Q: The target is the stage 0 sporulation protein A homolog from Eubacteriales: MLKRKPVVLLIEDNENVNAANRQLLEREGYTVRIARSIAEAKRHTTGEEKVALLDIDLPDSDGLSFLPELCHLTDAVLVLSGNKEAAAMAVEGGAQGFIGKPYRLDELCRKVRTLVEPENAATAGRTQACQILPAFQQTKR

The starting binder is a nanobody, numbered sequentially along its chain: DVQLQESGGGLVQAGGSLRLSCAASGSILSFKRLGWWRQAPGKEREFVARILNLVERSLADSVKGRFTISIDSAENTLALQMNRLKPEDTAVYYCFAAGDRAYWGQGTQVTVSS

The predicted pose of the binder on its target:
Amino acid sequence: MLKRKPVVLLIEDNENVNAANRQLLEREGYTVRIARSIAEAKRHTTGEEKVALLDIDLPDSDGLSFLPELCHLTDAVLVLSGNKEAAAMAVEGGAQGFIGKPYRLDELCRKVRTLVEPENAATAGRTQACQILPAFQQTKR
Amino acid sequence: DVQLQESGGGLVQAGGSLRLSCAASGSILSFKRLGWWRQAPGKEREFVARILNLVERSLADSVKGRFTISIDSAENTLALQMNRLKPEDTAVYYCFAAGDRAYWGQGTQVTVSS
């Protein structure tokens, strides 16, 4: 009877960031799961995730190389980075959006909600540099 | 609740071919994401191939040009044609289907001998 809460995956190694984002997103009605590394994400991503938040500034890993694989498994990926040049590379790799650091929590919330609730959550990000969704389309193809 | 069952795995010599099939207890056309993943012993799960929205095919770089993913709507199956197999392709292959929920098969072993 109860509607399942959409699952949001945080791929982030900083516990304070994870605690703050978890609290925000849970208040917004999501189930939040956390992976603290790319290796952990590879093991624990199930395919039920509506949005994955991928921090590509993780130490000792290249989050951009994981991005296409994550996009194949989850409904949508938002990339977070302090490097503004990463935005184009994130979209080329299949991301439905990009959030530059530092970011406001209301910006995070809005972008997640846009991907979870709208008609375009399935393949989001097509109309600019992304290949298949209106607001976040990839340039590929 | 959907169940996925893989078939077609086995032992094959390098350079050979295999065709994997995945039968679904519900309509395979109802899933937004359909795909194949694989896991070799001691390694993490690895993406192989996906169909998105029934039309957009993607393959991992390591299998492009050798593997083809397809849907047989008449048989209600997802297929993976694997050609020019290499020992590095040895793994358990899992069928994956997702929409509102995600489902995984139990896997089928593919072993490629040199």

A: Every structure and effect here comes from comparing computed models of the interface, and none is measured.

Q: The first mutant is R33N+L52Y+E56I+S58Y. Binder Arg33 hydrogen-bonds to the target backbone at Gly47 and Leu73, rests against Thr74 and forms a salt bridge with Asp75. Binder Ser58 grazes target His72, while the other two make no steady contact. Would the complex be more or less stable?

A: Much less stable, by prediction, so the starting design remains the reference. The mutant has no reliable placement on the target. Losing the arginine's network is a likely cause, though the mutations cannot be judged separately.

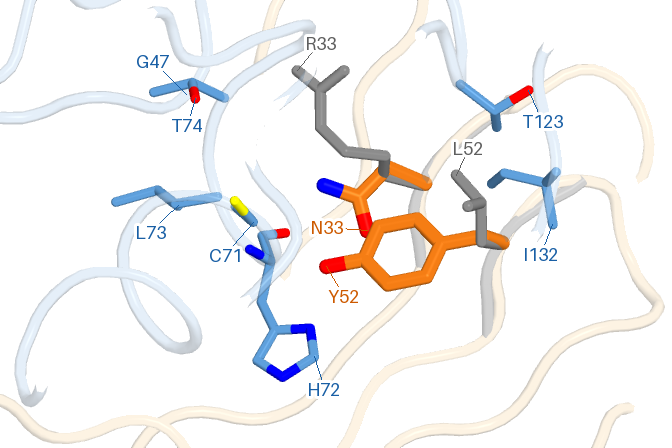
R33N and L52Y are overlaid on the reference pose near target Gly47, Leu73 and Thr74, with old side chains gray, new ones orange and target residues blue. These views use one predicted model apiece and draw its polar contacts as dashes; the description keeps to bonds found in a majority of the models.

Q: Binder Ser30 has no steady contact, while Ala102 lies against target Gly47 and Glu48, bonding to the latter through its own backbone. Would S30T+A102G make a stronger or weaker binder?

A: A far weaker one is predicted, and the pair is dropped. No convincing complex forms. Glycine removes a methyl group and loosens the backbone, but this pair does not show which mutation is responsible.

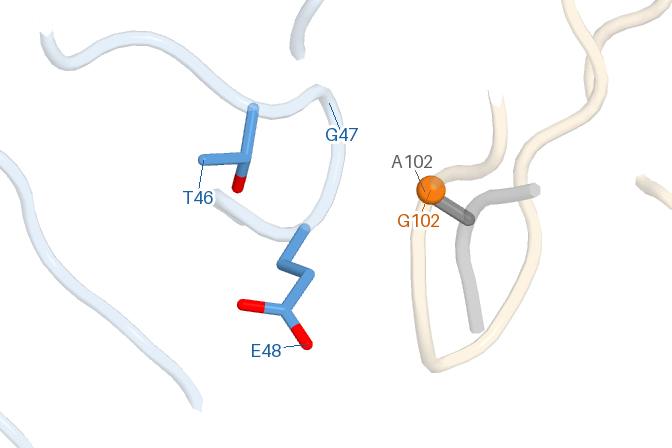
A102G is shown beside target Thr46, Gly47 and Glu48.

Q: Binder Lys32 forms a salt bridge with target Asp75, and binder Phe96 sits against target Gly47 and Leu73. How does K32H+F96P change binding?

A: It leaves predicted binding about as is, and the reference stays. His32 touches and hydrogen-bonds to target Asp75, while Pro96 has no steady partner. Binder Arg50 gains a bond to the target's Thr74 backbone, but binder Arg101 and Ala102 lose their salt bridge and hydrogen bond to target Glu48. Gains and losses may cancel.

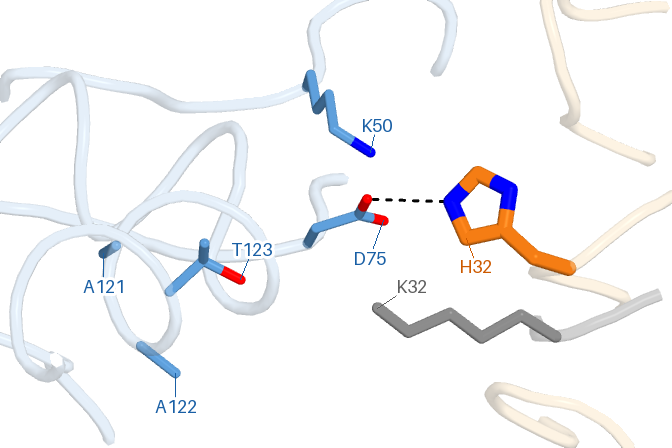
K32H is shown near target Lys50 and Asp75.

Q: Binder Arg50, in CDR2, bonds to the backbone of target Cys71 and leans on His72. Is R50H better, worse or the same as the reference?

A: Far worse in the prediction, with no dependable pose, so it is not kept. Histidine is shorter and mostly neutral, and may be unable to replace the arginine's reach and charge.

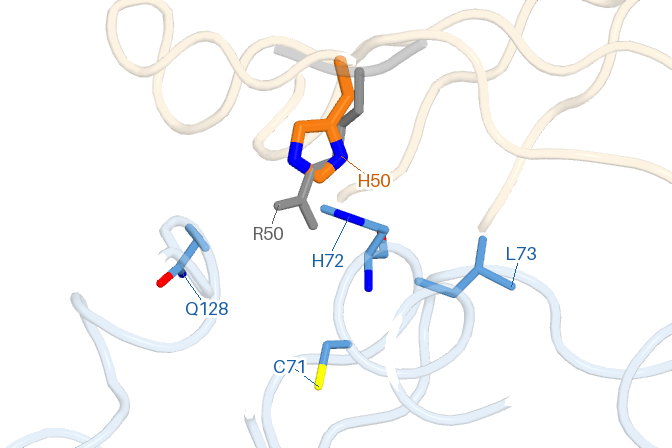
R50H is shown with target Cys71, His72 and Leu73.

Q: R50M+N53I+R57K+F96M replaces that same arginine, the phenylalanine against target Gly47 and Leu73, and two CDR2 residues without steady contacts. Would the complex gain or lose stability?

A: It is expected to lose a great deal, and the reference holds. The binder finds no clear position. Methionine cannot donate the arginine's hydrogen bond, which may matter, although the other mutations could contribute.

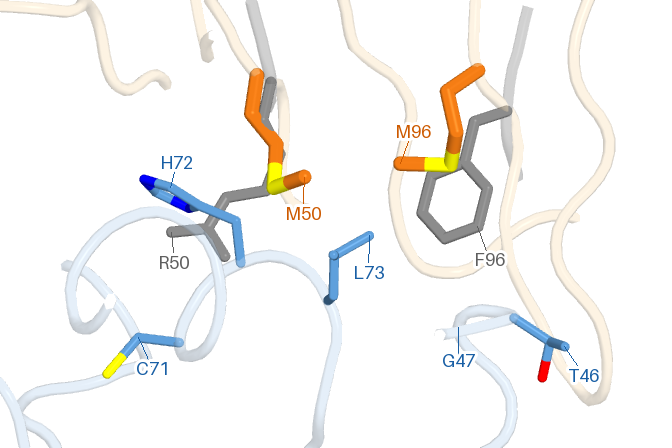
R50M and F96M appear with target Gly47, Cys71, His72 and Leu73.

Q: R33K alters the CDR1 arginine that engages target Gly47, Leu73, Thr74 and Asp75. Would you call the result stronger or weaker?

A: Neither; predicted binding is comparable, and arginine stays. Lys33 preserves the backbone bonds and the salt bridge but gives up the packing against target Thr74. Binder Arg101 and Ala102 also lose their polar links to target Glu48. A long, positive hydrogen-bond donor seems to be the main requirement here.

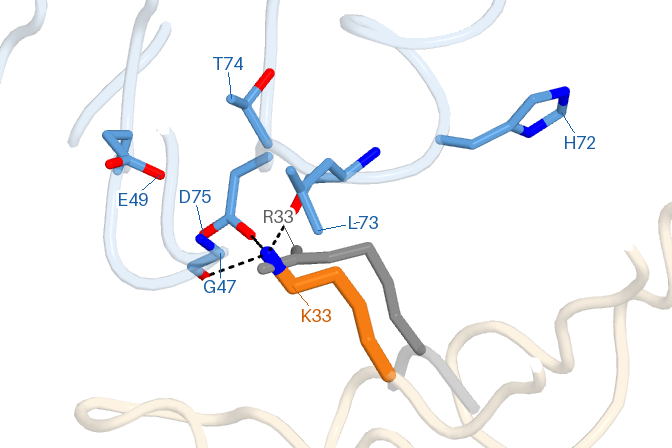
R33K is shown among target Gly47, Leu73, Thr74 and Asp75.

Q: Binder Glu56 has no steady partner, and Ser58 only brushes target His72. What does E56P+S58K do to binding?

A: It sharply erodes modelled binding and is set aside. No trustworthy pose emerges, and the old contacts do not explain why. Proline might distort CDR2, or lysine might crowd the interface edge.

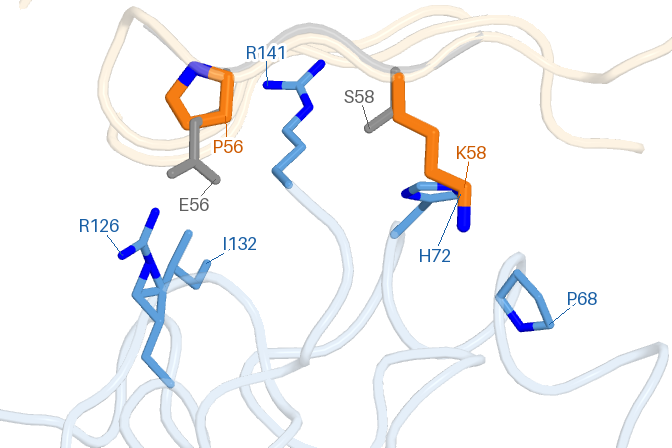
S58K and E56P are overlaid on the reference pose, with target Pro68 and His72.

Q: R50E reverses the charge of the binder residue touching target Cys71 and His72. Is that better, worse or the same?

A: Worse, as computed, so the reference is unchanged. Glu50 touches and hydrogen-bonds to target His72, but the binder shifts. Its Lys32 loses the bridge to target Asp75, and its Arg33 loses contact with target Thr74 and the bond to Gly47. The new arrangement seems to cost CDR1 part of its grip. Charge alone is not the explanation, since histidine fares worse still.

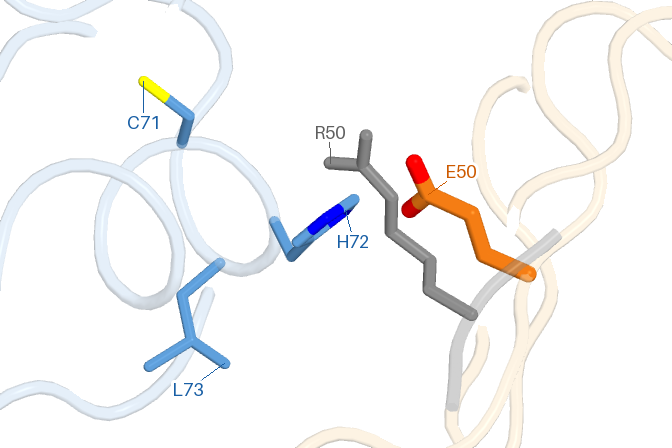
R50E is shown beside target Cys71, His72 and Leu73.

Q: R50K+F96H changes both the arginine at target Cys71 and His72 and the phenylalanine at target Gly47 and Leu73. Would the complex be more or less stable?

A: More stable, by prediction, and this becomes the reference. Binder Lys50 hydrogen-bonds to target His72, and binder His96 to the backbone of target Thr46, although binder Arg101 loses its bridge to target Glu48. Lysine retains a long, positive side chain, while histidine offers a ring with a polar edge. Either or both could account for the gain.

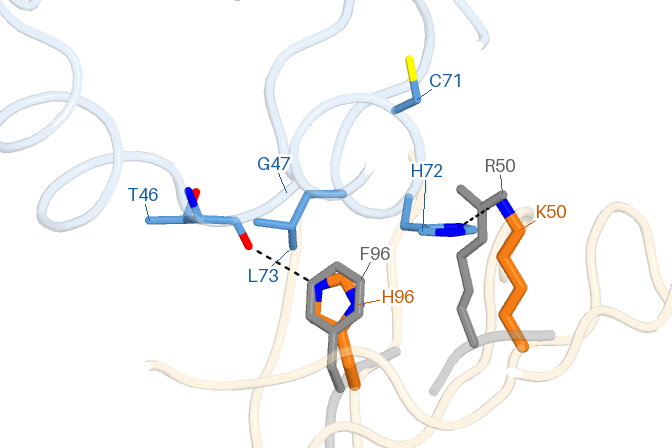
F96H and R50K appear with target Thr46, Gly47, His72 and Leu73.

Q: With binder His96 now bonded to the backbone of target Thr46, would H96S give a stronger or weaker binder?

A: Much weaker in the model, so histidine stays. The mutant has no well-defined pose. Serine can form hydrogen bonds but may be too short to make this one. That cannot be the whole story, since proline is tolerated here in the earlier K32H+F96P mutant.

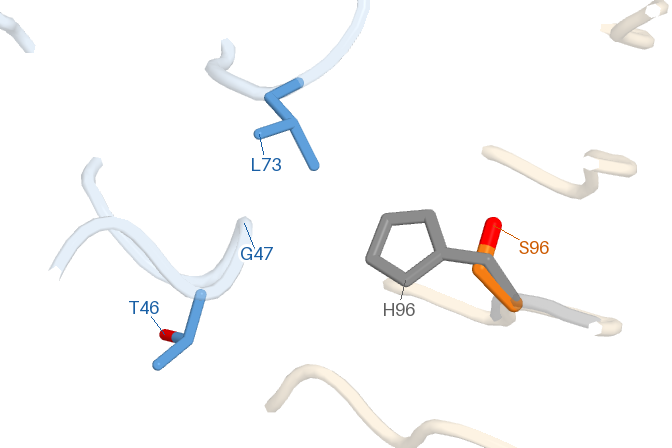
H96S is overlaid on the reference pose near target Thr46, Gly47 and Leu73.

Q: In the reference, binder Lys32 only grazes target Asp75, and binder Arg101 lies against target Arg4, a like charge. Binder Ser30 and Ser58 have no steady contacts. How does S30T+K32R+S58A+R101G change binding?

A: It boosts predicted binding, and all four mutations enter the reference. Arg32 lies against target Asp75, forms a salt bridge with it and bonds to the Glu48 backbone, despite approaching the target's positive Lys50. Gly101 just brushes target Arg4 and Glu48, and binder Asp100 now settles against that arginine. Thr30 and Ala58 make no steady contact. Firmer CDR1 anchoring and less repulsion at CDR3 are plausible reasons, but neither is isolated.

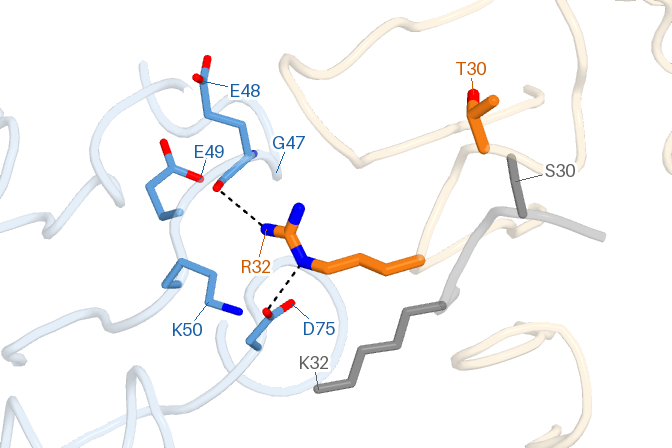
K32R and S30T appear with target Glu48, Lys50 and Asp75.

Q: Binder Asp100 touches target Arg4, and binder Ala102 fits against target Thr46, Gly47 and Glu48. Is D100N+A102E better, worse or the same?

A: Far worse, according to the prediction, and it is discarded. No reliable complex appears. Glutamate would bring bulk and negative charge to an acidic loop, while asparagine removes a charge complementary to target Arg4. Either could hurt.

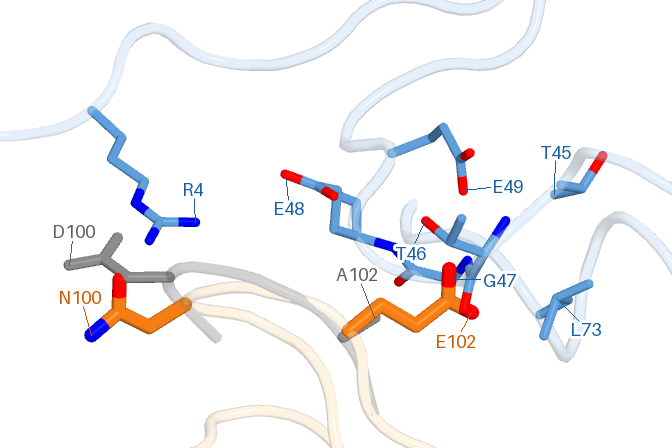
A102E and D100N are overlaid on the reference pose near target Arg4, Gly47, Glu48 and Glu49.

Q: Binder Leu54, in CDR2, has no lasting contact with the target. Would L54G make the complex more or less stable?

A: About equally stable in the model, so the reference keeps leucine. Glycine makes no steady contact either, suggesting that this side chain contributes little to the interface.

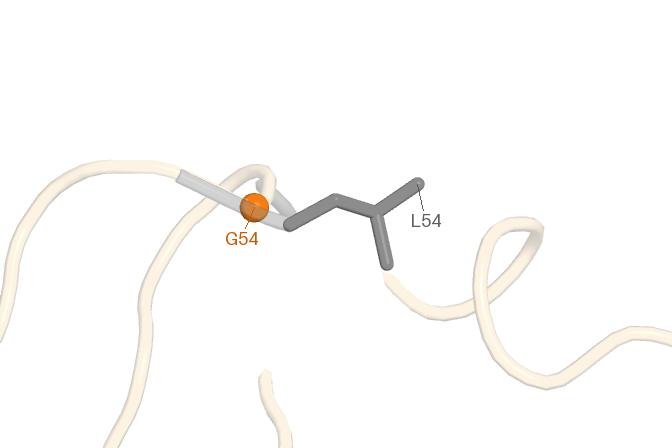
L54G is shown with no target residue close enough to draw.

Q: R33T+A102K replaces the arginine at target Gly47, Leu73, Thr74 and Asp75, and the alanine against target Thr46 to Glu48. Stronger or weaker?

A: Predicted to be far weaker, and not carried forward. The pose becomes uncertain. Threonine lacks the arginine's length and charge, and lysine may be too large for the alanine's place despite the acidic neighbors. Their effects cannot be separated.

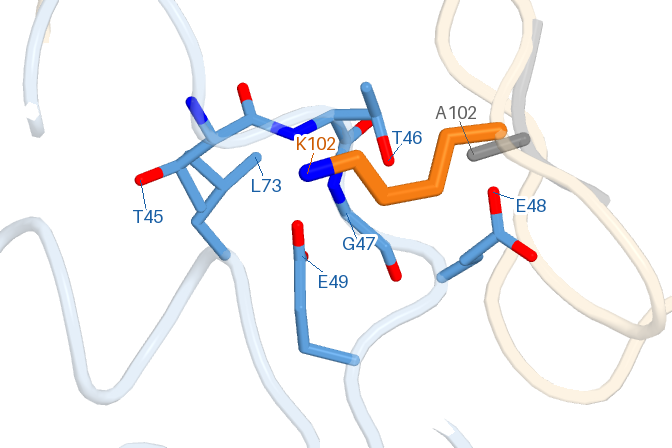
A102K is overlaid on the reference pose beside target Thr46, Gly47 and Glu48.

Q: What does A102G alone do to binding, given that the alanine rests on target Thr46, Gly47 and Glu48?

A: It improves computed binding and joins the reference. Gly102 only lightly touches target Thr46 and Glu48, so added contacts do not explain the gain. Glycine may let CDR3 lie more comfortably along the loop. The same mutation fares badly with S30T in the starting design, yet both are now present, so their effect appears to depend on the surrounding sequence.

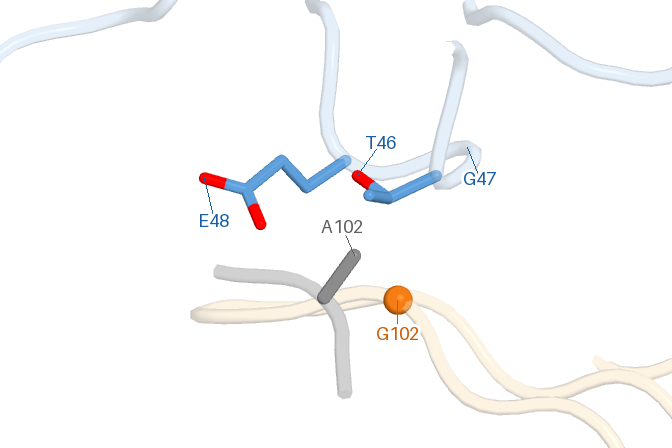
A102G is shown next to target Thr46, Gly47 and Glu48.

Q: Binder Arg33 still bridges to target Asp75 and bonds to the target backbone. Binder Lys50 bonds to target His72, binder Ala98 touches target Gly47, and binder Leu59 has no steady partner. How does R33E+K50T+L59T+A98L compare with the reference?

A: It is predicted to be much worse and is rejected, with no credible pose. Glutamate probably repels target Asp75, threonine may fall short of His72, and leucine may crowd Gly47, though no single cause is established.

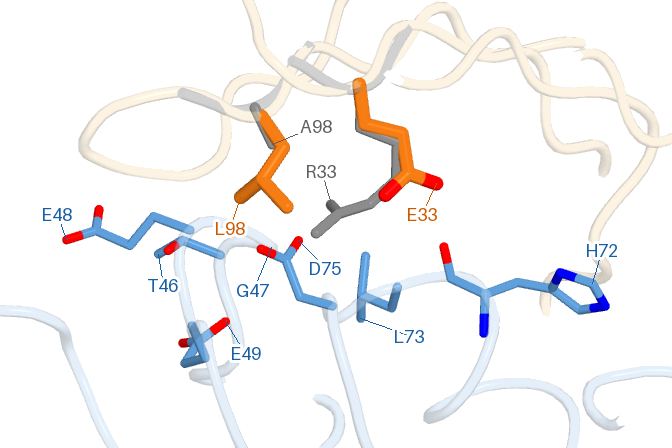
R33E and A98L are overlaid on the reference pose near target Gly47, Leu73 and Asp75.

Q: Binder Glu56 makes no steady contact. If E56S goes in, is the complex more or less stable?

A: Its predicted stability is about the same, and the reference stands. Ser56 also lacks a steady partner, so the negative charge here seems dispensable.

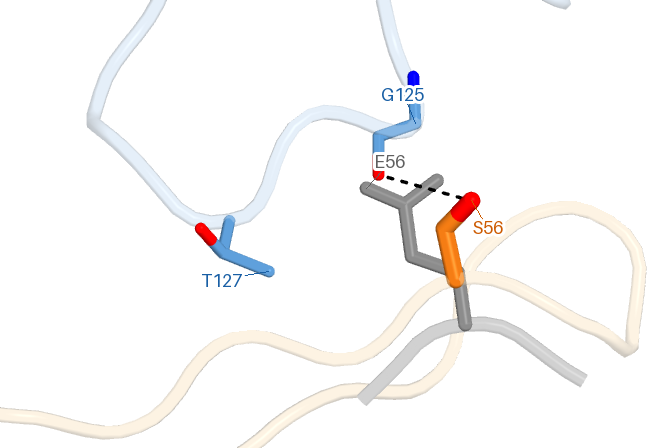
E56S is shown with target Gly125 and Thr127.

Q: Binder His96 bonds to the backbone of target Thr46 and rests on Leu73. Binder Gly101 and Gly102 skim target Glu48, the latter also Thr46, while binder Leu52 has no steady contact. Would L52R+H96Y+G101K+G102R be stronger or weaker?

A: Far weaker, by prediction, and it is not adopted. The binder cannot be placed with confidence. Larger side chains may crowd the target loop, tyrosine may lose the histidine's bond, and lysine could restore repulsion with target Arg4.

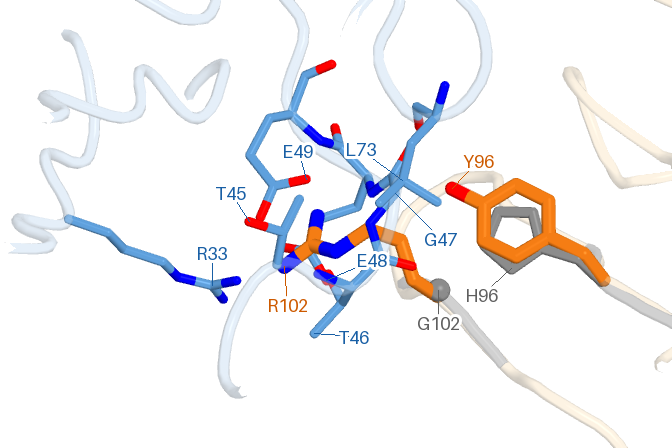
G102R and H96Y are overlaid on the reference pose near target Thr46, Gly47, Glu48 and Leu73.

Q: Which design comes out best overall?

A: The one carrying S30T+K32R+R50K+S58A+F96H+R101G+A102G. It is predicted to bind far better than the start, with moderate confidence in its interface. Its sequence is: DVQLQESGGGLVQAGGSLRLSCAASGSILTFRRLGWWRQAPGKEREFVAKILNLVERALADSVKGRFTISIDSAENTLALQMNRLKPEDTAVYYCHAAGDGGYWGQGTQVTVSS

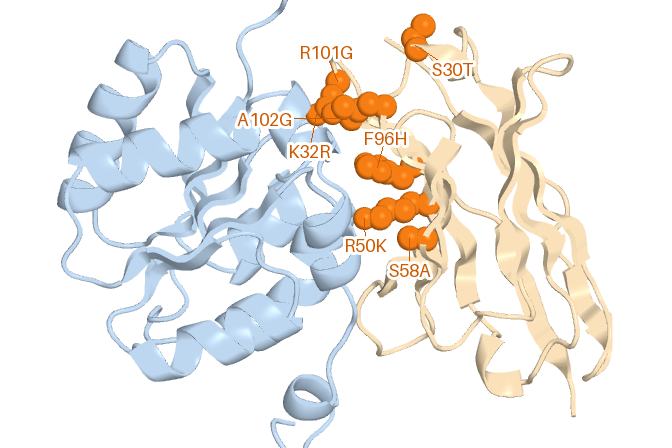
The final complex shows the target in pale blue and the binder in pale orange, with side chains that differ from the start as orange spheres.

Q: What does this target want from a binder?

A: The predictions favor long, positive side chains at binder positions 32 and 33, where they pair with target Asp75 and bond to the backbone of Gly47, Glu48 and Leu73. Position 50 suits lysine or arginine facing target His72. Histidine at 96 combines a bond to target Thr46 with packing against Leu73. Further along CDR3, small residues are favored beside the target loop, namely Ala98, Gly101 and Gly102, with Asp100 against target Arg4.

The binder's framework also contributes, although no mutant tests it. Its Trp37, Phe47 and Trp104 cover the target helix around His72 and Leu73, while its Glu44 and Arg45 form salt bridges with target Lys42 and Glu69, respectively.

The predictions disfavor histidine or glutamate at binder position 50 and serine at 96. Less directly, the combined mutants argue against short or acidic residues at 33, proline at 56 together with lysine at 58, and large, charged side chains at 101 and 102.